# A nanobody against MsrA

The starting design is a nanobody that sits with all three CDR loops against helices and adjoining loops of peptide methionine sulfoxide reductase MsrA. All structures and binding effects here are model predictions, not experimental findings.

Target sequence: MEKATFAAGCFWGVEEAFYDEPGVIATRVGYTGGTLENPTYQQVCSGTTGHAEAVEVTFEPARISYEQLLKIFWQSHDPTQLDRQGPDVGSQYRSAIFYHTDEQRVLAEASREALDLSGRYQRSVVTEVAPAATFWQAEEYHQKYHKKNGGGCGF

Starting nanobody: EVQLVESGGGLVQAGGSLRLSCAASGFAFKRSWMDWYRQAPGKQRVVVASISRFGFTNYSNSVKGRFTISRDNAKNTVYLQMNSLKPEDTAVYYCAADPLLSLVPGAYLYWGQGTQVTVSS

Predicted starting complex, target first:
Amino acid sequence: MEKATFAAGCFWGVEEAFYDEPGVIATRVGYTGGTLENPTYQQVCSGTTGHAEAVEVTFEPARISYEQLLKIFWQSHDPTQLDRQGPDVGSQYRSAIFYHTDEQRVLAEASREALDLSGRYQRSVVTEVAPAATFWQAEEYHQKYHKKNGGGCGF
Amino acid sequence: EVQLVESGGGLVQAGGSLRLSCAASGFAFKRSWMDWYRQAPGKQRVVVASISRFGFTNYSNSVKGRFTISRDNAKNTVYLQMNSLKPEDTAVYYCAADPLLSLVPGAYLYWGQGTQVTVSS
Repeated sequence: MEKATFAAGCFWGVEEAFYDEPGVIATRVGYTGGTLENPTYQQVCSGTTGHAEAVEVTFEPARISYEQLLKIFWQSHDPTQLDRQGPDVGSQYRSAIFYHTDEQRVLAEASREALDLSGRYQRSVVTEVAPAATFWQAEEYHQKYHKKNGGGCGF
Repeated sequence: EVQLVESGGGLVQAGGSLRLSCAASGFAFKRSWMDWYRQAPGKQRVVVASISRFGFTNYSNSVKGRFTISRDNAKNTVYLQMNSLKPEDTAVYYCAADPLLSLVPGAYLYWGQGTQVTVSS
């Protein structure tokens, strides 16, 4: 099994995009990419920690590839919005891919370039591609929030 | 076999509205990125609206604010609501599916046969 880490705005909706995909074994939401250790939701919401709201996906590569996970990621948000996602403003809502291997980095950068060249967007893709760092799991009530509360994609 | 069937085109006066439909079959529609393209006489086919499997949309600058793309996964249908139509919107409109998410327009897309939209002044 392997791990992939993505940020694309509010992590409730992002987790829902991955949770039921065949080959995805587990998801968790949390904070990563910043400097504060053991961050709380409120601390991250200040916008001063450098952390992004992120989803860590555990997957079976034989059943779902990293490239297929990238396709889900790109479809789950608008990757042209700098330090925001729709109404959610702040660097914690940024579009980012946190790679766990050099192969993941190469694939992430290639897919970003291909999307940027696709002509589908009138603005540049601004997604950060950065090495994975410590993933700080968010409070239990954030985990699988839409599934527990009956929300669908995009609520 | 993949099929995309456009309907709803026609002749309309400037300032008018049309709604295009595209009925899809033969692939996992609800997991596919869907596009509307148009081709004006003597021009290249260009994307005008896109919708992801999760409903995120994007528009070319020439149609933003006037056109709305939407999808109904229960009916395997994608729509293009076209308001405030202008003569320069005159084109054949094509539905396209990108189930492999090629990210290169036209590279690995499936195409409908197109529907004519003509906007008179």

Numbering runs sequentially along each chain, without an antibody scheme. Residues belong to the nanobody unless marked as the target's.

Arg31 and Arg53 form salt bridges with target Glu21, as Asp35 and Asp98 do with target Arg120. Trp33, Ser52 and Phe54 gather around target Gln75, while Leu103 rests on the helix bearing target Leu115. This design is the first running best.

## CDR2 and CDR3

Problem: What do leucine in place of Ser32 (CDR1) and, in CDR2, aspartate in place of Ser50, tryptophan in place of Asn58 and alanine in place of Tyr59 do?

Solution: They are predicted to destabilize the complex greatly. Asn58 had hydrogen-bonded to the target Arg120 backbone, but the mutant cannot be placed reliably, so its contacts are unknown.

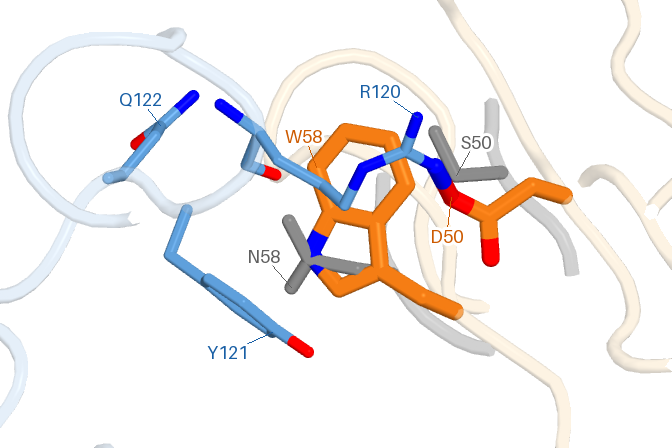
Tryptophan in place of Asn58 and aspartate in place of Ser50 near target Arg120, Tyr121 and Gln122, with old side chains gray, new ones orange and target residues blue. Throughout, dashed lines are the polar contacts of just the one model drawn; the description keeps to bonds found in a majority of the models.

Problem: How do glycine in place of Leu100 and isoleucine in place of Leu103, both in CDR3, fare?

Solution: Predicted binding is about unchanged, and the running best stays. Gly100 keeps the backbone hydrogen bond to target Lys71, which needs no side chain. Residue 103 trades its helix contacts for target Glu67.

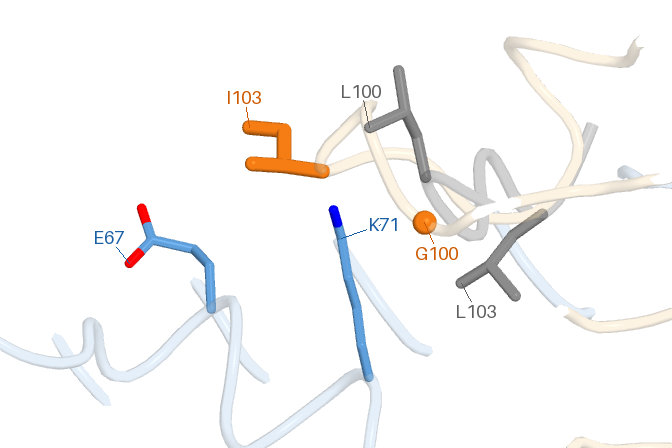
Isoleucine in place of Leu103 and glycine in place of Leu100 near target Glu67 and Lys71, with the old binder overlaid on the new pose.

Problem: What about glutamate in place of Asp98 and threonine in place of Val104, also in CDR3?

Solution: This mutant is predicted to strengthen binding greatly and becomes the running best. The pose shifts, and Glu98 bridges to target Lys71 as well as Arg120, plausibly through its longer reach. Pro99's backbone also bonds to that lysine. Residue 104 has no lasting contact in either form.

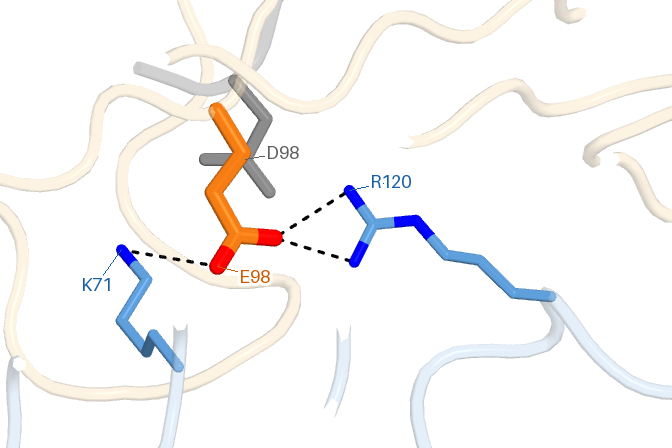
Glutamate in place of Asp98, with target Lys71 and Arg120.

Problem: What follows from glutamine in place of Arg31 (CDR1) and aspartate in place of Glu98?

Solution: The pair is predicted to weaken binding sharply. Neutral Gln31 loses the salt bridge to target Glu21, and shorter Asp98 bridges only to target Arg120. Either loss could matter.

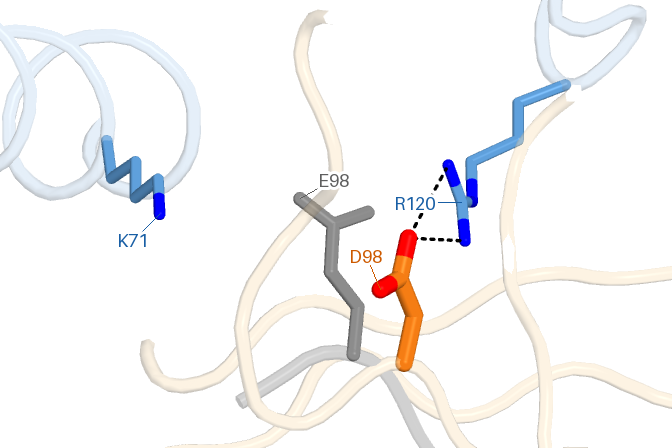
Aspartate in place of Glu98, with target Lys71 and Arg120.

Problem: How does CDR3 take serine in place of Pro105 and aspartate in place of Leu109?

Solution: These changes are predicted to destabilize the complex. Both old residues only grazed the target, so the effect may be indirect: Pro99 loses its bond to target Lys71.

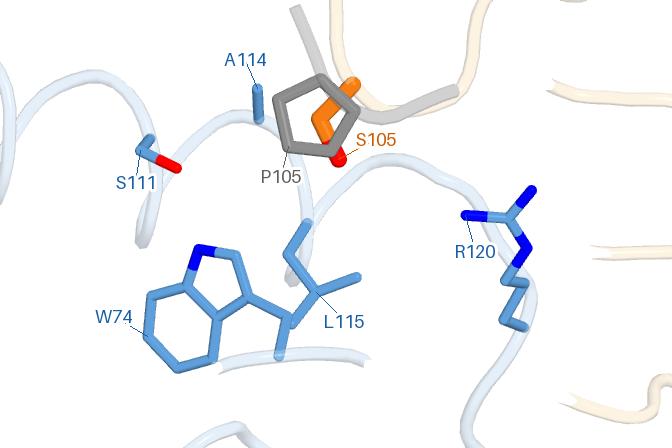
Serine in place of Pro105, with target Ala114, Leu115 and Arg120.

## Around target Gln75 and Tyr121

Problem: What does threonine in place of Ser52 do in CDR2?

Solution: It is predicted to stabilize the complex and is carried forward. Both residues lie against target Gln75 and hydrogen-bond to its backbone, so local contacts do not explain the gain. Elsewhere, Leu103 picks up target Glu67.

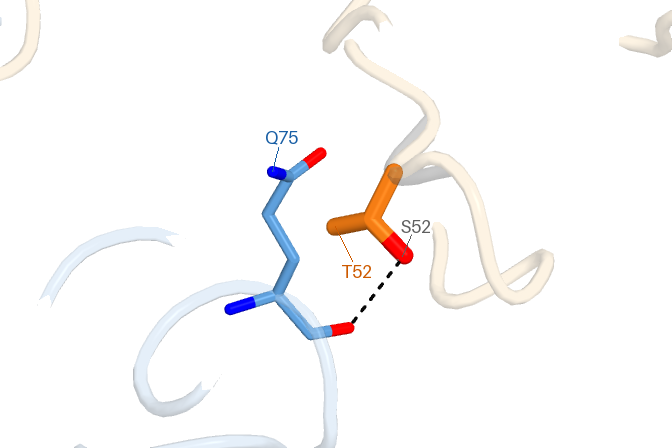
Threonine in place of Ser52, with target Gln75.

Problem: Across the three loops, what comes of glutamate in place of Asp35, arginine in place of Asn58, tyrosine in place of Pro99 and methionine in place of Leu100?

Solution: Together they are predicted to weaken binding severely. The old residues engaged target Arg120, Tyr121, Lys71, Gln68 and Ile72. No dependable pose emerges, leaving the cause open.

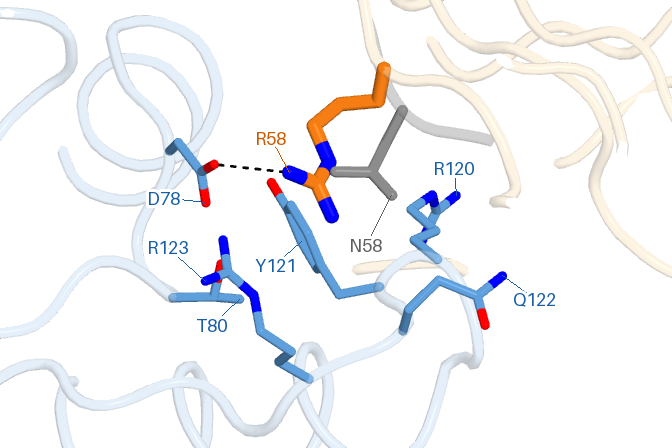
Arginine in place of Asn58, with target Arg120, Tyr121 and Arg123.

Problem: What about lysine in place of Arg53, glycine in place of Asn58 and arginine in place of Tyr59 (CDR2), plus aspartate in place of Leu101 (CDR3)?

Solution: The mutant is predicted to destabilize the complex greatly. Lys53 preserves arginine's contacts, but Gly58 only brushes target Tyr121, and Leu100 no longer rests on target Gln68. Lost packing may contribute.

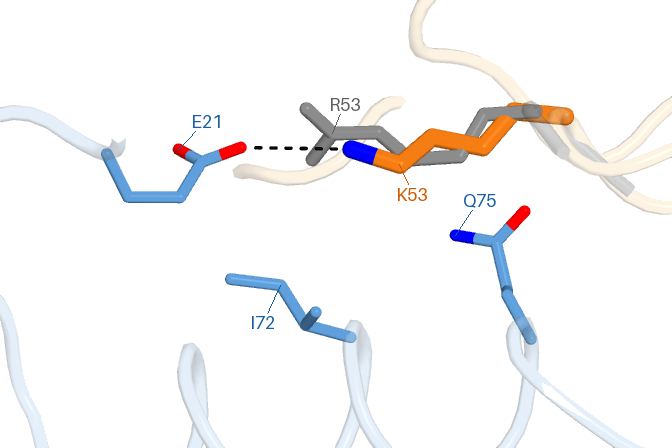
Lysine in place of Arg53, with target Glu21, Ile72 and Gln75.

Problem: How does serine in place of Asn58 fare alongside CDR3's serine in place of Leu101, threonine in place of Ser102 and valine in place of Pro105?

Solution: The combination is predicted to strengthen binding, and all four enter the running best. Ser58 regains a hydrogen bond to the target Arg120 backbone, residue 105 extends its nonpolar contact from target Leu115 to Ala114, and Leu100's backbone bonds to target Gln68. Residues 101 and 102 keep their contacts. No single change can be credited.

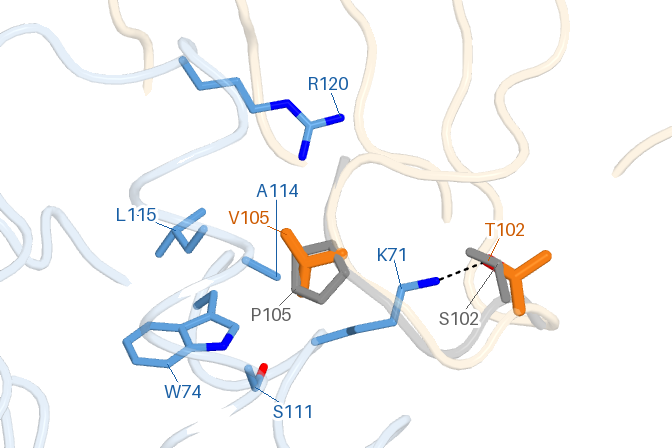
Valine in place of Pro105 and threonine in place of Ser102, with target Lys71, Ala114 and Leu115.

## The target helices and Glu21

Problem: In CDR3, what do histidine in place of Leu100 and phenylalanine in place of Gly106 do?

Solution: They are predicted to weaken binding. His100 keeps leucine's contacts, and Phe106 adds packing around target Trp74 and Leu115. However, Glu98 loses its salt bridge to target Lys71, which may outweigh that gain.

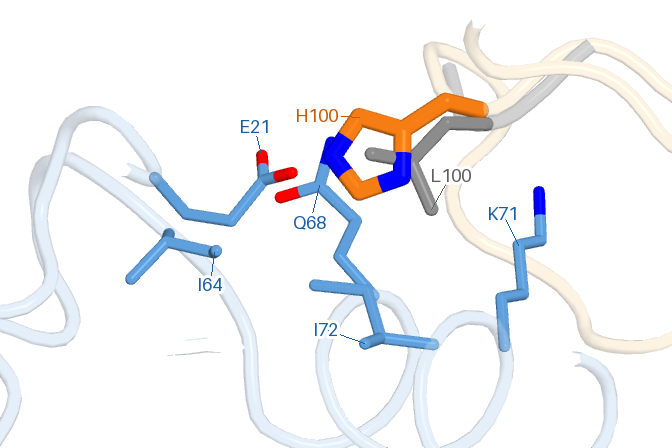
Histidine in place of Leu100, with target Gln68, Lys71 and Ile72.

Problem: What is the effect of phenylalanine in place of Arg53 in CDR2?

Solution: This change is predicted to destabilize the complex. The ring lies against target Ile72 and Gln75 but cannot replace the salt bridge to target Glu21, suggesting that charge matters here.

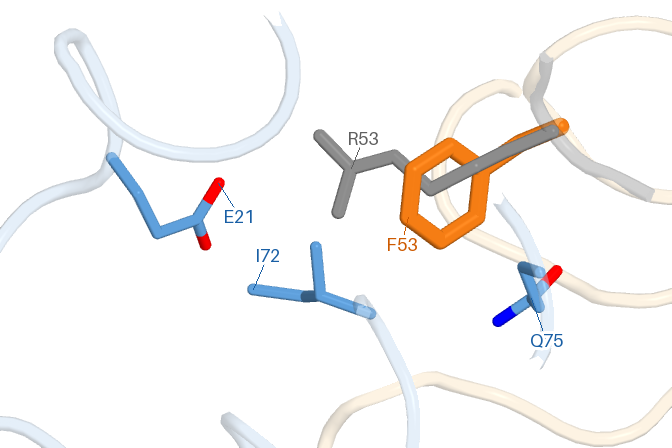
Phenylalanine in place of Arg53, with target Glu21, Ile72 and Gln75.

Problem: What about tyrosine in place of Arg31, tryptophan in place of Phe56, isoleucine in place of Ser58 and isoleucine in place of Leu100, spanning all three loops?

Solution: The set is predicted to weaken binding. Trp56 reaches further, to target Asp78 and Gln85, but residue 31 loses its salt bridge and residues 58 and 100 their hydrogen bonds, perhaps the greater cost.

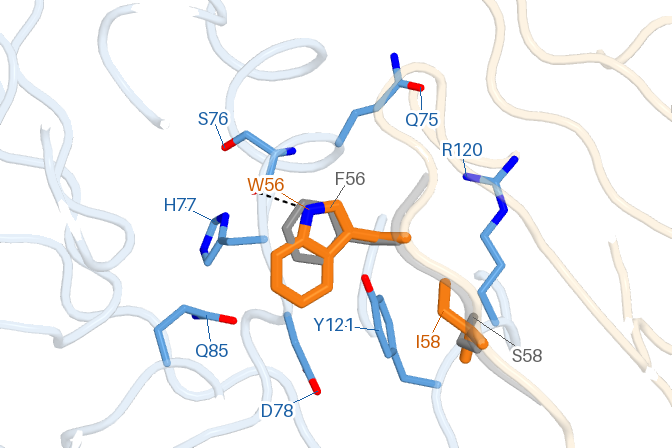
Tryptophan in place of Phe56 and isoleucine in place of Ser58, with target Ser76, His77 and Tyr121.

Problem: How does CDR2 take glycine in place of Ser50 and arginine in place of Phe54?

Solution: Binding is predicted to weaken greatly. Arg54 gains a salt bridge to target Glu16 but gives up the ring's contacts with target Ile72 and Gln75, while Gly50 leaves target Arg120. The new charge pair apparently cannot compensate.

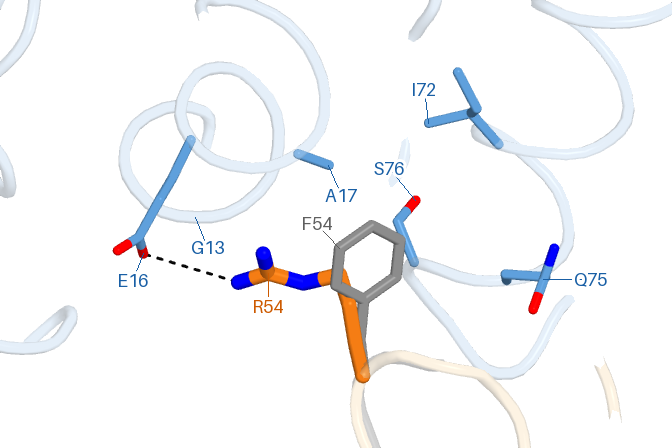
Arginine in place of Phe54, with target Glu16, Ala17 and Ile72.

## CDR1 and the neighbouring loops

Problem: What follows from leucine in place of Trp33 and glutamate in place of Asp35 (CDR1), with glutamate in place of Thr102 and tyrosine in place of Gly106 (CDR3)?

Solution: They are predicted to destabilize the complex severely. Leu33 loses target Trp74, Leu115 and Tyr121, although Glu35 keeps the salt bridge. Residues 99, 100 and 102 lose hydrogen bonds to target Lys71 or Gln68, so the cost may be shared.

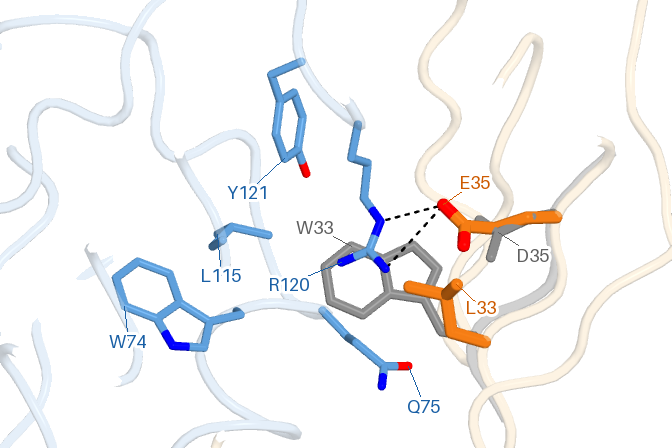
Leucine in place of Trp33 and glutamate in place of Asp35, with target Trp74, Gln75 and Arg120.

Problem: Across the loops, what do aspartate in place of Trp33, tryptophan in place of Phe54, leucine in place of Phe56 and lysine in place of Leu103 do?

Solution: This mutant is predicted to weaken binding greatly. Asp33 holds only target Gln75, Trp54 loses target Ile72 and Ser76, Leu56 also loses that serine, and Lys103 leaves target Gln68. Thinner packing overall is a plausible cause.

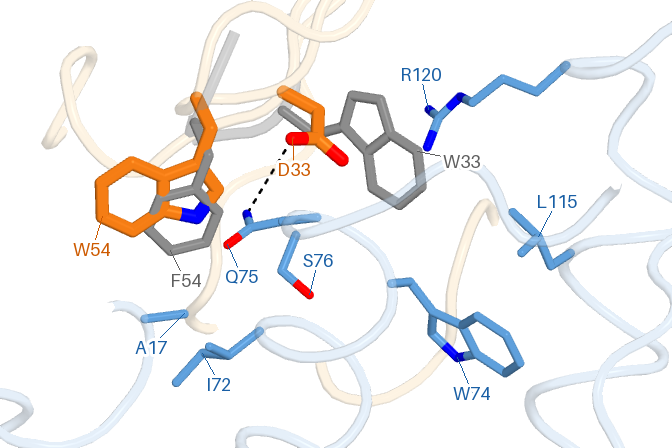
Aspartate in place of Trp33 and tryptophan in place of Phe54, with target Ala17, Ile72 and Gln75.

Problem: What about phenylalanine in place of Tyr59 (CDR2) and valine in place of Thr104 (CDR3)?

Solution: Predicted stability is much the same, and neither is kept. Both positions merely skim the target before and after. This suggests that Glu98 drove the earlier gain it shared with Thr104.

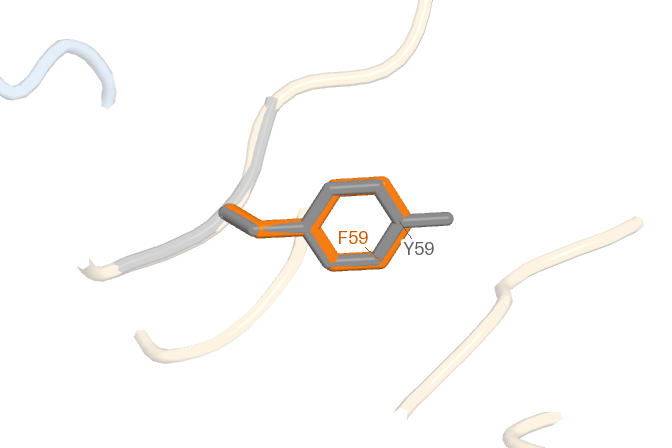
Phenylalanine in place of Tyr59, with no target residue near enough to draw.

Problem: How do threonine in place of Trp33 (CDR1) and arginine in place of Tyr59 (CDR2) fare?

Solution: They are predicted to leave binding about level, so the running best stands. Thr33 exchanges broad packing for a hydrogen bond to target Gln75, while Arg59 stays peripheral. New backbone bonds, from Arg31 to target Gln75 and Thr104 to target Lys71, may compensate.

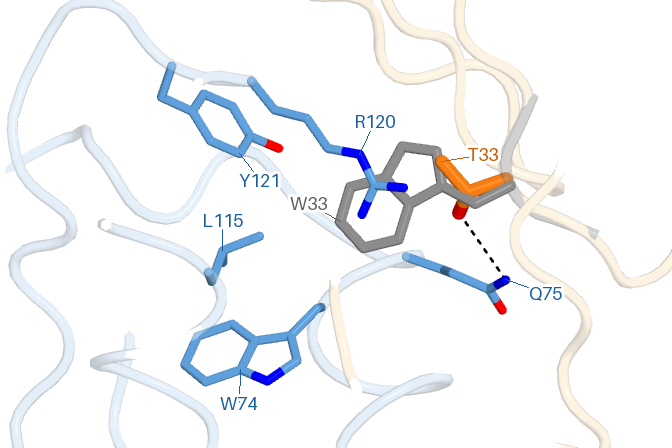
Threonine in place of Trp33, with target Trp74, Gln75 and Tyr121.

## The whole interface

The overall best carries Thr52, Ser58, Glu98, Ser101, Thr102, Thr104 and Val105. Its interface is confidently modelled, and it is predicted to bind far more strongly than the starting design.

Final nanobody: EVQLVESGGGLVQAGGSLRLSCAASGFAFKRSWMDWYRQAPGKQRVVVASITRFGFTSYSNSVKGRFTISRDNAKNTVYLQMNSLKPEDTAVYYCAAEPLSTLTVGAYLYWGQGTQVTVSS

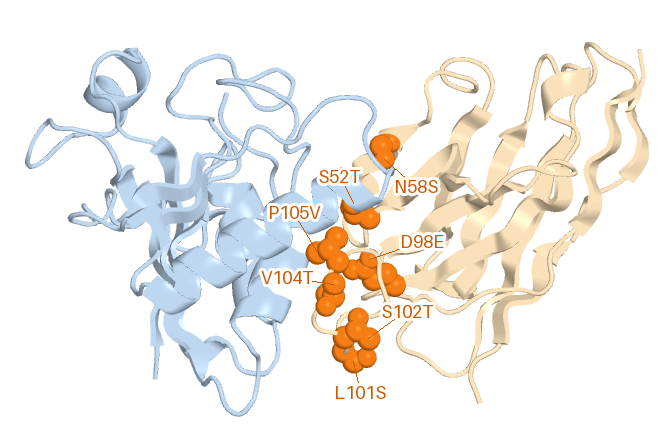
The final complex, with the target pale blue, the nanobody pale orange and changed side chains as orange spheres.

The predictions favor complementary charges: positive residues at 31 and 53 facing target Glu21, aspartate at 35 facing target Arg120, and glutamate at 98 reaching both target Lys71 and Arg120. Around target Gln75 they favor threonine at 52 and, on evidence from combined changes, phenylalanines at 54 and 56. A small polar residue at 58 and valine at 105 also appear suitable. Trp33 packs broadly but seems replaceable, given the threonine mutant, and positions 59 and 104 tolerate variation.

The predictions argue against breaking those salt bridges, thinning CDR2's packing or disturbing CDR3's hydrogen bonds to target Gln68 and Lys71, even when a larger side chain offers new contacts in return.